# Mutating a minibinder against a Kineococcus NAD(+) diphosphatase

The binder covered a mixed surface on the NAD(+) diphosphatase of Kineococcus, where nonpolar loops and strands were bordered by acidic and basic side chains. The starting design, a 90-residue minibinder, met this surface with helices 2, 3 and 4. All structures and effects described here came from prediction, not measurement, and real binding may differ.

Target sequence: MDSAAQPNPSGPRDAPDGIGSGRTGAPAASLPGPPLRGLTLSRRGLDRSAHRRTEPGLLDTLRQREGTRVLRLRAGRAPVRTDGGEVRLAWVPPSQVPEPGEDDLLLYLGSDGGVEHVAHISSAEPPEEEGGQWWGLRQAGLLLGEVEAMTLTEAVAMANWHAVTRYSPRTGHRLRPEQAGWVKVDVEDGAQHFPRTDAAVIMGVIDELDRLLLGRQPVWPANRYSVLAGFVEPGESFEATVRREAHEEAGVVIGDQPGDVVYLGSQPWPFPASIMVAFAARAVDGRIDVDGEEIEHARWFTREELAAEITAGRVIAPSALSIARRIVEAWFSGPLPEPEDGSRW

Starting binder sequence: MKGGNMTLKDAYRAHYEALERKGTGFRALVAAFKAVTDELEEAADDEDFEEFLEHLFMANLYLVRIRRSPNPEKYTGMLLDLAEIAINQA

Backbone model:
Amino acid sequence: MDSAAQPNPSGPRDAPDGIGSGRTGAPAASLPGPPLRGLTLSRRGLDRSAHRRTEPGLLDTLRQREGTRVLRLRAGRAPVRTDGGEVRLAWVPPSQVPEPGEDDLLLYLGSDGGVEHVAHISSAEPPEEEGGQWWGLRQAGLLLGEVEAMTLTEAVAMANWHAVTRYSPRTGHRLRPEQAGWVKVDVEDGAQHFPRTDAAVIMGVIDELDRLLLGRQPVWPANRYSVLAGFVEPGESFEATVRREAHEEAGVVIGDQPGDVVYLGSQPWPFPASIMVAFAARAVDGRIDVDGEEIEHARWFTREELAAEITAGRVIAPSALSIARRIVEAWFSGPLPEPEDGSRW
Amino acid sequence: MKGGNMTLKDAYRAHYEALERKGTGFRALVAAFKAVTDELEEAADDEDFEEFLEHLFMANLYLVRIRRSPNPEKYTGMLLDLAEIAINQA
């Protein structure tokens, strides 16, 4: 046993001379480390003030205050306005918001600078004459300022949960919102149901020759490649999920040393209810064995190969806005080239 | 059959309809999803198609669980939820 078992701690620095797991020869290049840049939905939001959610009558009290800011969310879209080239949410006072309908929800979002924020969530379509001013999170999240982008993310995540959590999965009874929209209660037995977020790992798999694994799924159009991803199973750590998914999807073996799986960052992804947890992972047996059904095929790329294939349009990398793109760029150590023919994901 | 007019909302509805059919297995779902992808690529502008592909990436994480899970109904339900939300927000 050489010292390969310890050369790559979860340290903040590269371990360029670290010894690969069970191998001799030149040391493997260091994996990329945190933080990923450009994760716009991972920024600072409101003070959520979660302790206030249990205050009796909180939402009723806040609806009586002129200073309360209400976000109207209809079919996952919120009204926006442009102000001097900046995109902002169009907050309204409670007096401009009708009583919630039977399927609507009021939600306490949190506080900023002493101002309380509430969402009025409805599945109804935005008004047709205002449709061009009502934006979804995918469109608005990149253009809104930090706090508002994260506030819209919170509201959409909760709206999606409420939309699909109408009846108890245990009993089939109707659920009623409680605790300022943050809990659902079975109307017959009083059991509480809580919001969920499903963790998926997403990983830059890098071999001992410093090549990146990209694959494509059968449902994608030609030439689109991305990194591997998969849901965490109950009872599984994120690192175990990374190792399992790499093997299941591509036949690739990830090393078992602490530095062979490196956390890079995370991003909420309420489409409908996920959090993406990003890793770099060291492959120590890089023979690719895809099953052809979940992953159509996969390849190892050097930086030079990937740049050339993207430029030529033979590989279309993940969109510039995706966490997958950010992982690839972290390995690439810079922005990817533009394709000559204008191809996009 | 008029694939040149498919909208983003139409594509999500097609996903939902494929998921609702009883007895649809993993391979049939993949074939249906690929057909929708191909049709939308021809019909949609670049922004809509990029949005669709981001949705499809997440949908596929649920879809592969159908093949590998002892409880495929859970993941079919999650895919139905994803499609319904996408329809409503498109």

Every mutation was in the binder, and each variant was made from and compared with the best design so far.

## 1. F26→Y + D46→L + R68→N

F26 in helix 2 lay against target E293. In helix 3, D46 grazed target R344, and R68 formed salt bridges with target E245, E248 and E294 while sitting near R244.

According to the prediction, the variant bound about as well as the starting design, which was kept. Y26 hydrogen-bonded to the E293 backbone, L46 rested on R344 and N68 hydrogen-bonded to E294, while binder F33 lost contact with target V219. The new contacts and relief from R244 repulsion may have offset the lost salt bridges.

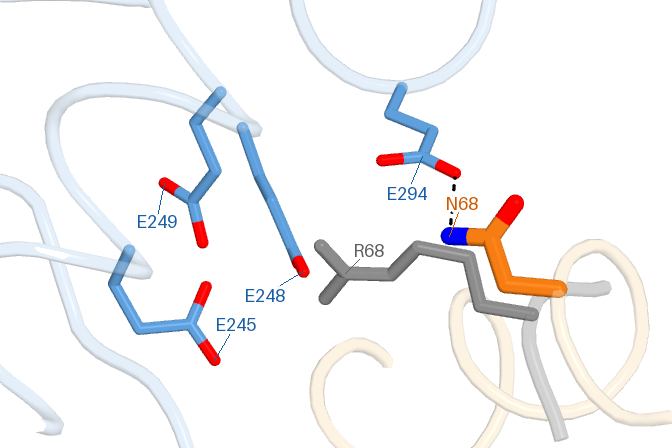
R68→N near target E245, E248 and E294, with the old side chain gray, the new one orange and target residues blue. In every panel, a dashed line is a polar contact in that particular model; the description keeps to bonds found in a majority of the models.

## 2. T37→Y + L56→W + F57→Y

T37 in helix 2 hydrogen-bonded to the backbone of target V219 and touched P221. In helix 3, L56 contacted target V219 and W220, and F57 contacted W220 and A229.

Predicted affinity fell far below that of the starting design, and no reliable binding arrangement emerged. Enlarging all three side chains probably crowded a closely fitted patch.

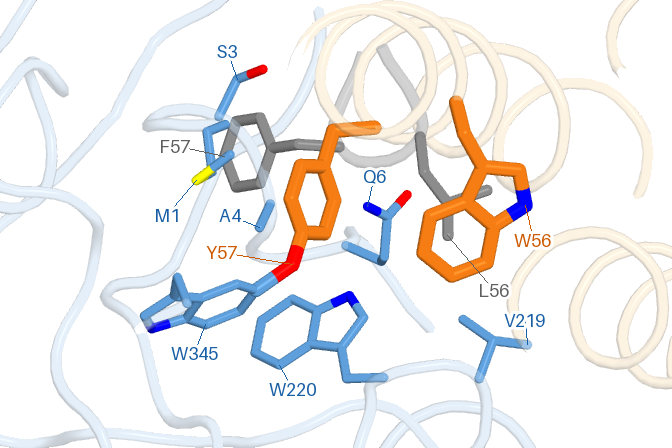
F57→Y and L56→W near target V219, W220 and W345.

## 3. L61→M + Y62→L + V64→K

All three positions lay in helix 3. L61 touched target A229 and F231, Y62 touched F231, and V64 sat against E294.

With these mutations, the modelled complex weakened greatly and the binder's placement became uncertain. Removing an aromatic ring and reshaping its neighbor may have spoiled the fit around F231, although the lysine could also have contributed.

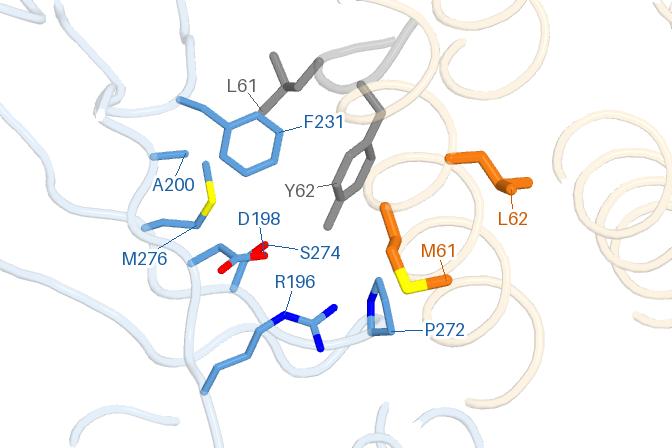
L61→M and Y62→L overlaid on the starting pose, near target A200, F231 and M276.

## 4. E54→N + R67→H + I85→K

In helix 3, E54 formed a salt bridge with target R138 and a hydrogen bond with S319, while R67 paired with target D291 and E294. I85 in helix 4 nestled against target N160, V164 and P272.

The variant was predicted to bind far worse than the starting design, with no dependable pose. It removed complementary charges and put a charge in a largely nonpolar contact, and either could explain the loss.

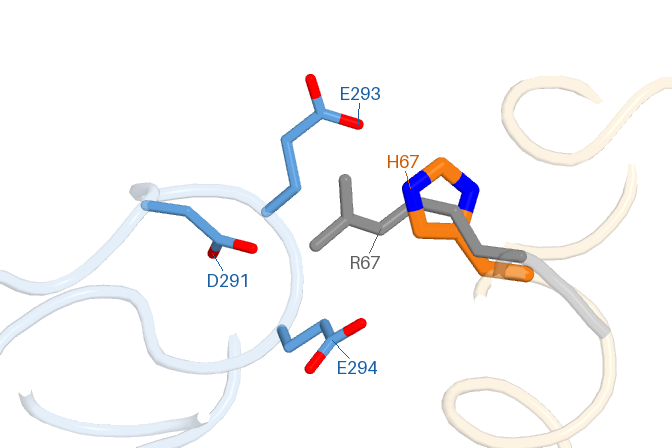
R67→H overlaid on the starting pose, near target D291, E293 and E294.

## 5. T37→I + D46→M + Q89→K

T37 hydrogen-bonded to the target V219 backbone, and D46 only brushed target R344. Q89 in helix 4 lay against target A75 and G76 and hydrogen-bonded to N160.

Expected affinity was greatly diminished, and the binder could not be placed reliably. Isoleucine lacks threonine's hydroxyl and lysine cannot accept hydrogen bonds as glutamine does, so either polar anchor may have been missed.

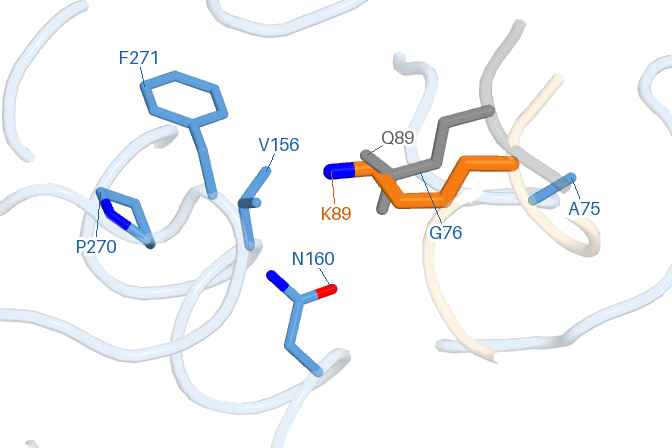
Q89→K near target A75, G76 and N160.

## 6. V30→S + L56→P + V64→Y

V30 in helix 2 and L56 in helix 3 both contacted target V219, with L56 also reaching W220. V64 touched target E294.

Together, the mutations made the computed complex much weaker and left its geometry unresolved. Proline within a helix was a likely cause, since it interrupts backbone hydrogen bonding. Serine also offered V219 less nonpolar surface, and tyrosine may have been too bulky.

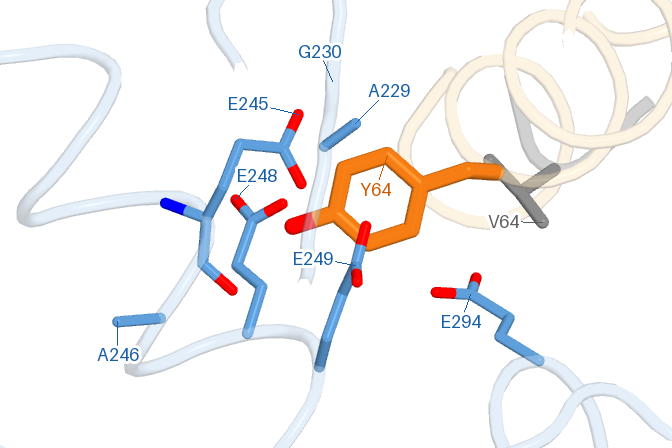
V64→Y overlaid on the starting pose, near target E245, E248 and E294.

## 7. F33→M + T37→I + L82→I

In helix 2, F33 leaned on target V219 and T37 bonded to its backbone. L82 in helix 4 touched target P272.

According to the prediction, this variant bound far worse than the starting design and had no well-defined pose. Every variant that replaced T37 had now fared badly, suggesting that its hydroxyl mattered, but the position was never changed alone.

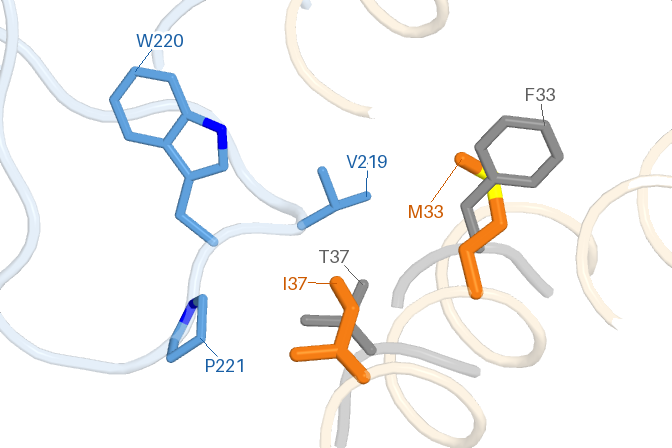
T37→I and F33→M near target V219, W220 and P221.

## 8. Q89→L

Q89, near the binder's C-terminus, touched target A75 and G76 and hydrogen-bonded to N160.

Predicted affinity dropped sharply, and no trustworthy complex was obtained. Leucine is similar in size but has no amide, so losing the N160 bond was a plausible cause. The same loss could have contributed in variant 5, which carried lysine here.

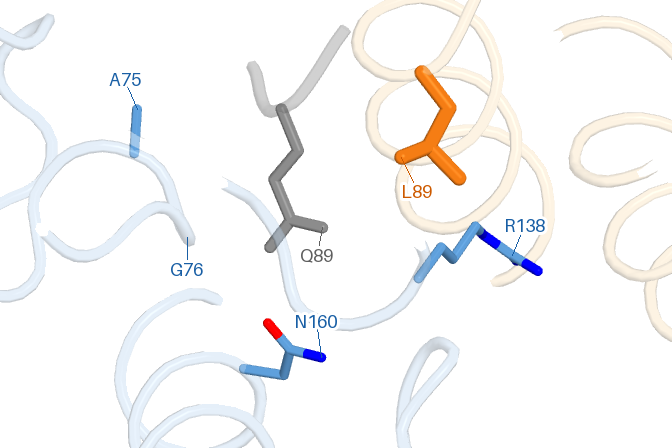
Q89→L overlaid on the starting pose, near target A75, G76 and N160.

## 9. N60→D

N60 in helix 3 lay against target Q217 and hydrogen-bonded to it.

After this mutation, the modelled complex was about as strong as before, and the starting design was kept. D60 preserved the Q217 bond and also touched target V219, while binder E50 gained a salt bridge with target R344. Aspartate has nearly the shape of asparagine and can also accept a hydrogen bond, which probably explained the tolerance.

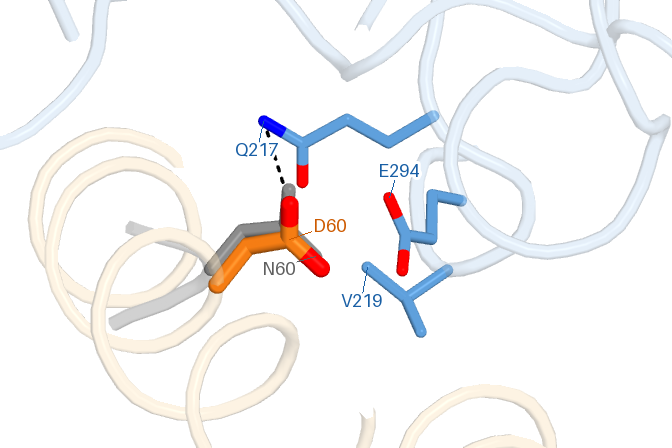
N60→D near target Q217, V219 and E294.

## 10. E54→Q + V64→Q + R65→E

In helix 3, E54 paired with target R138 and V64 touched target E294. R65 formed a salt bridge with target E233, close to the like-charged R244.

The variant was predicted to bind far worse than the starting design, and its position on the target was uncertain. Neutralizing E54 and placing a glutamate opposite E233 probably undermined charge complementarity, though neither effect was isolated.

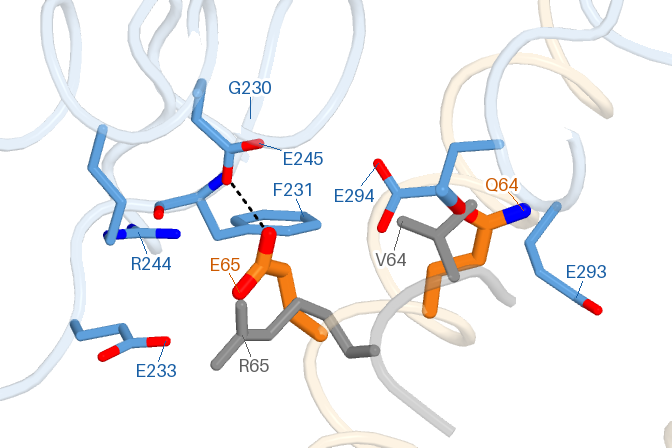
R65→E and V64→Q near target E233, R244 and E294.

## 11. H55→R

H55 in helix 3 made only marginal contact with target R138.

Computed affinity was far lower, with no credible pose. A long, positive side chain may have repelled R138 or drawn the neighboring binder E54 away from it.

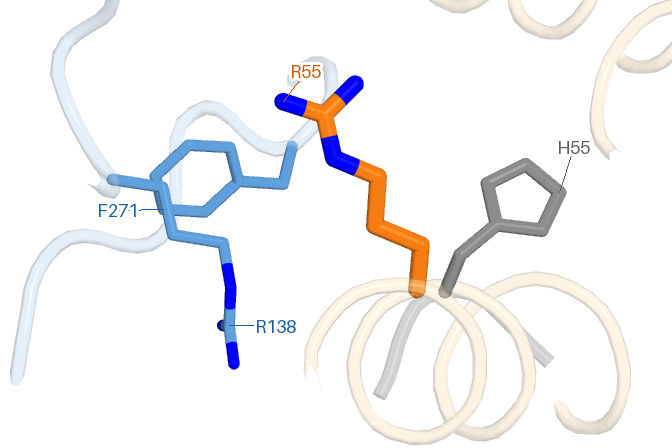
H55→R near target R138 and F271.

## 12. M6→F

M6 lay in a loop near the binder's N-terminus and had no consistent contact with the target.

Owing to M6→F, the predicted complex strengthened, and this variant became the best design so far. F6 made no lasting target contact either, so the contacts did not explain the gain.

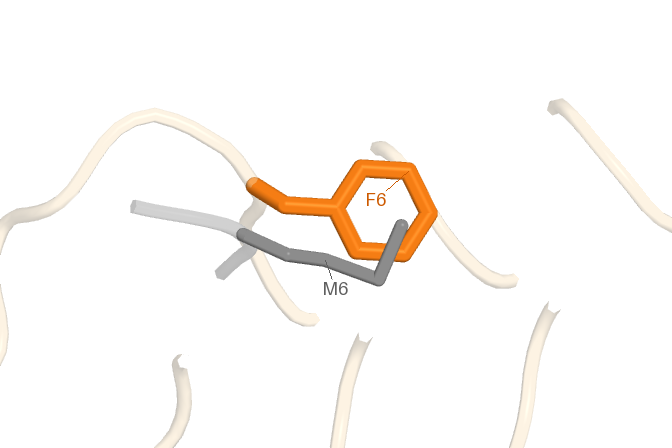
M6→F, with no target residue close enough to be drawn.

## 13. M78→Y

M78 in helix 4 did not consistently touch the target.

According to the prediction, the variant bound far worse than the M6→F design, and the binder had no settled position. The contacts offered no explanation, although the larger ring might have disturbed the binder's own packing.

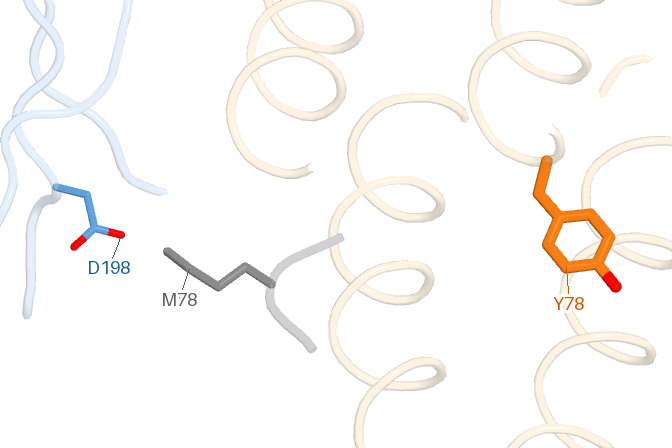
M78→Y overlaid on the earlier design's pose, near target D198.

## 14. N60→D + L82→V + E84→R

N60 hydrogen-bonded to target Q217 and touched V219. In helix 4, L82 contacted target P272, while E84 had no regular target partner.

Predicted affinity improved over the M6→F design, and all three mutations were carried forward. D60 and V82 kept the previous contacts, R84 grazed target A163 and V164, and binder N88 gained a hydrogen bond to the backbone of target S123. Because N60→D had been neutral in the starting design, a better seating of helix 4 was a plausible explanation, but no single mutation could be credited.

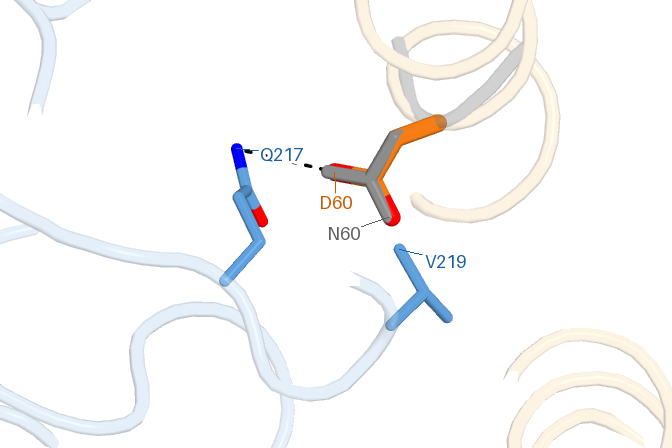
N60→D near target Q217 and V219.

## 15. R65→Y

R65 in helix 3 lay against target E233 and formed a salt bridge with it, near target R244.

Owing to R65→Y, the modelled complex weakened greatly, and variant 14 was kept. Y65 touched target F231 and E233 and hydrogen-bonded to the F231 backbone. Elsewhere, binder D46 gained a salt bridge with target R344, but binder E41 lost its bridge with target R224, and some packing shifted. The new contacts apparently could not replace the charge pairing with E233, which glutamate in variant 10 had also given up.

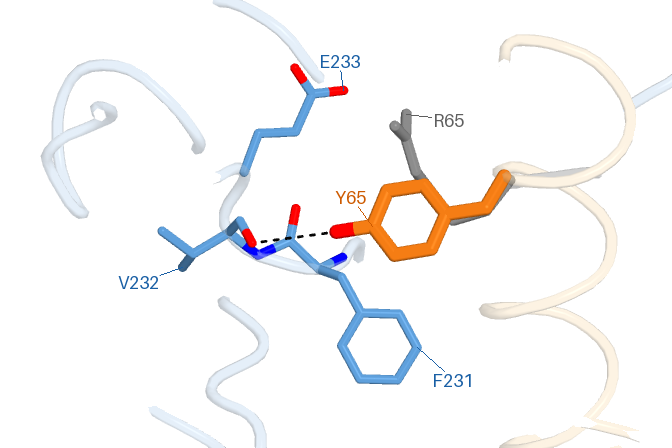
R65→Y near target F231, V232 and E233.

## The final design and what the target favored

The best design overall was variant 14, carrying M6→F + N60→D + L82→V + E84→R. It was predicted to bind far better than the starting design, with a confidently modelled interface.

Final binder sequence: MKGGNFTLKDAYRAHYEALERKGTGFRALVAAFKAVTDELEEAADDEDFEEFLEHLFMADLYLVRIRRSPNPEKYTGMLLDVARIAINQA

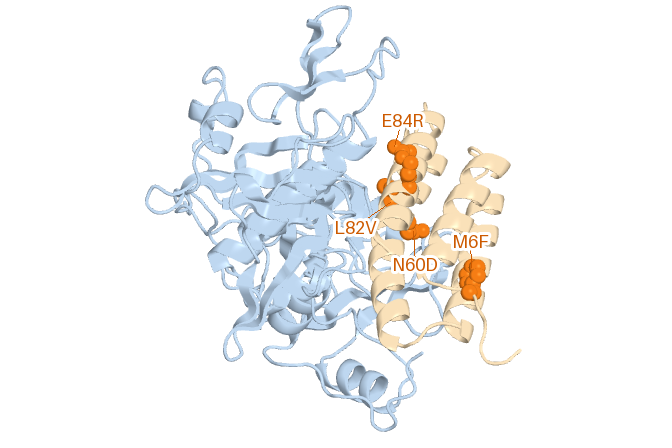
The final complex, with the target pale blue, the binder pale orange and side chains that differ from the start shown as orange spheres.

The predictions favored keeping a closely fitted nonpolar center. Binder V30, F33, L56 and F57 covered target V219 and W220, F49 and L53 met P221, M58 met W269 and M276, and L61 and Y62 met F231. In helix 4, V82 and I85 covered target P272. Much of the evidence came from combined mutations, so individual requirements remained uncertain.

Around this center, the predictions favored matched polar groups. The best supported were binder R65 opposite target E233 and Q89 opposite N160. Binder E54 opposite target R138, R67 opposite D291 and E294, and the T37 hydroxyl at the V219 backbone also appeared worth keeping. Position 60 accepted asparagine or aspartate beside target Q217, and R68 was replaceable in one combination.

The predictions argued against extra bulk around target V219 and W220, proline within helix 3, arginine at binder position 55, tyrosine at position 78, and trading the polar anchors at positions 65 and 89 for more hydrophobic side chains.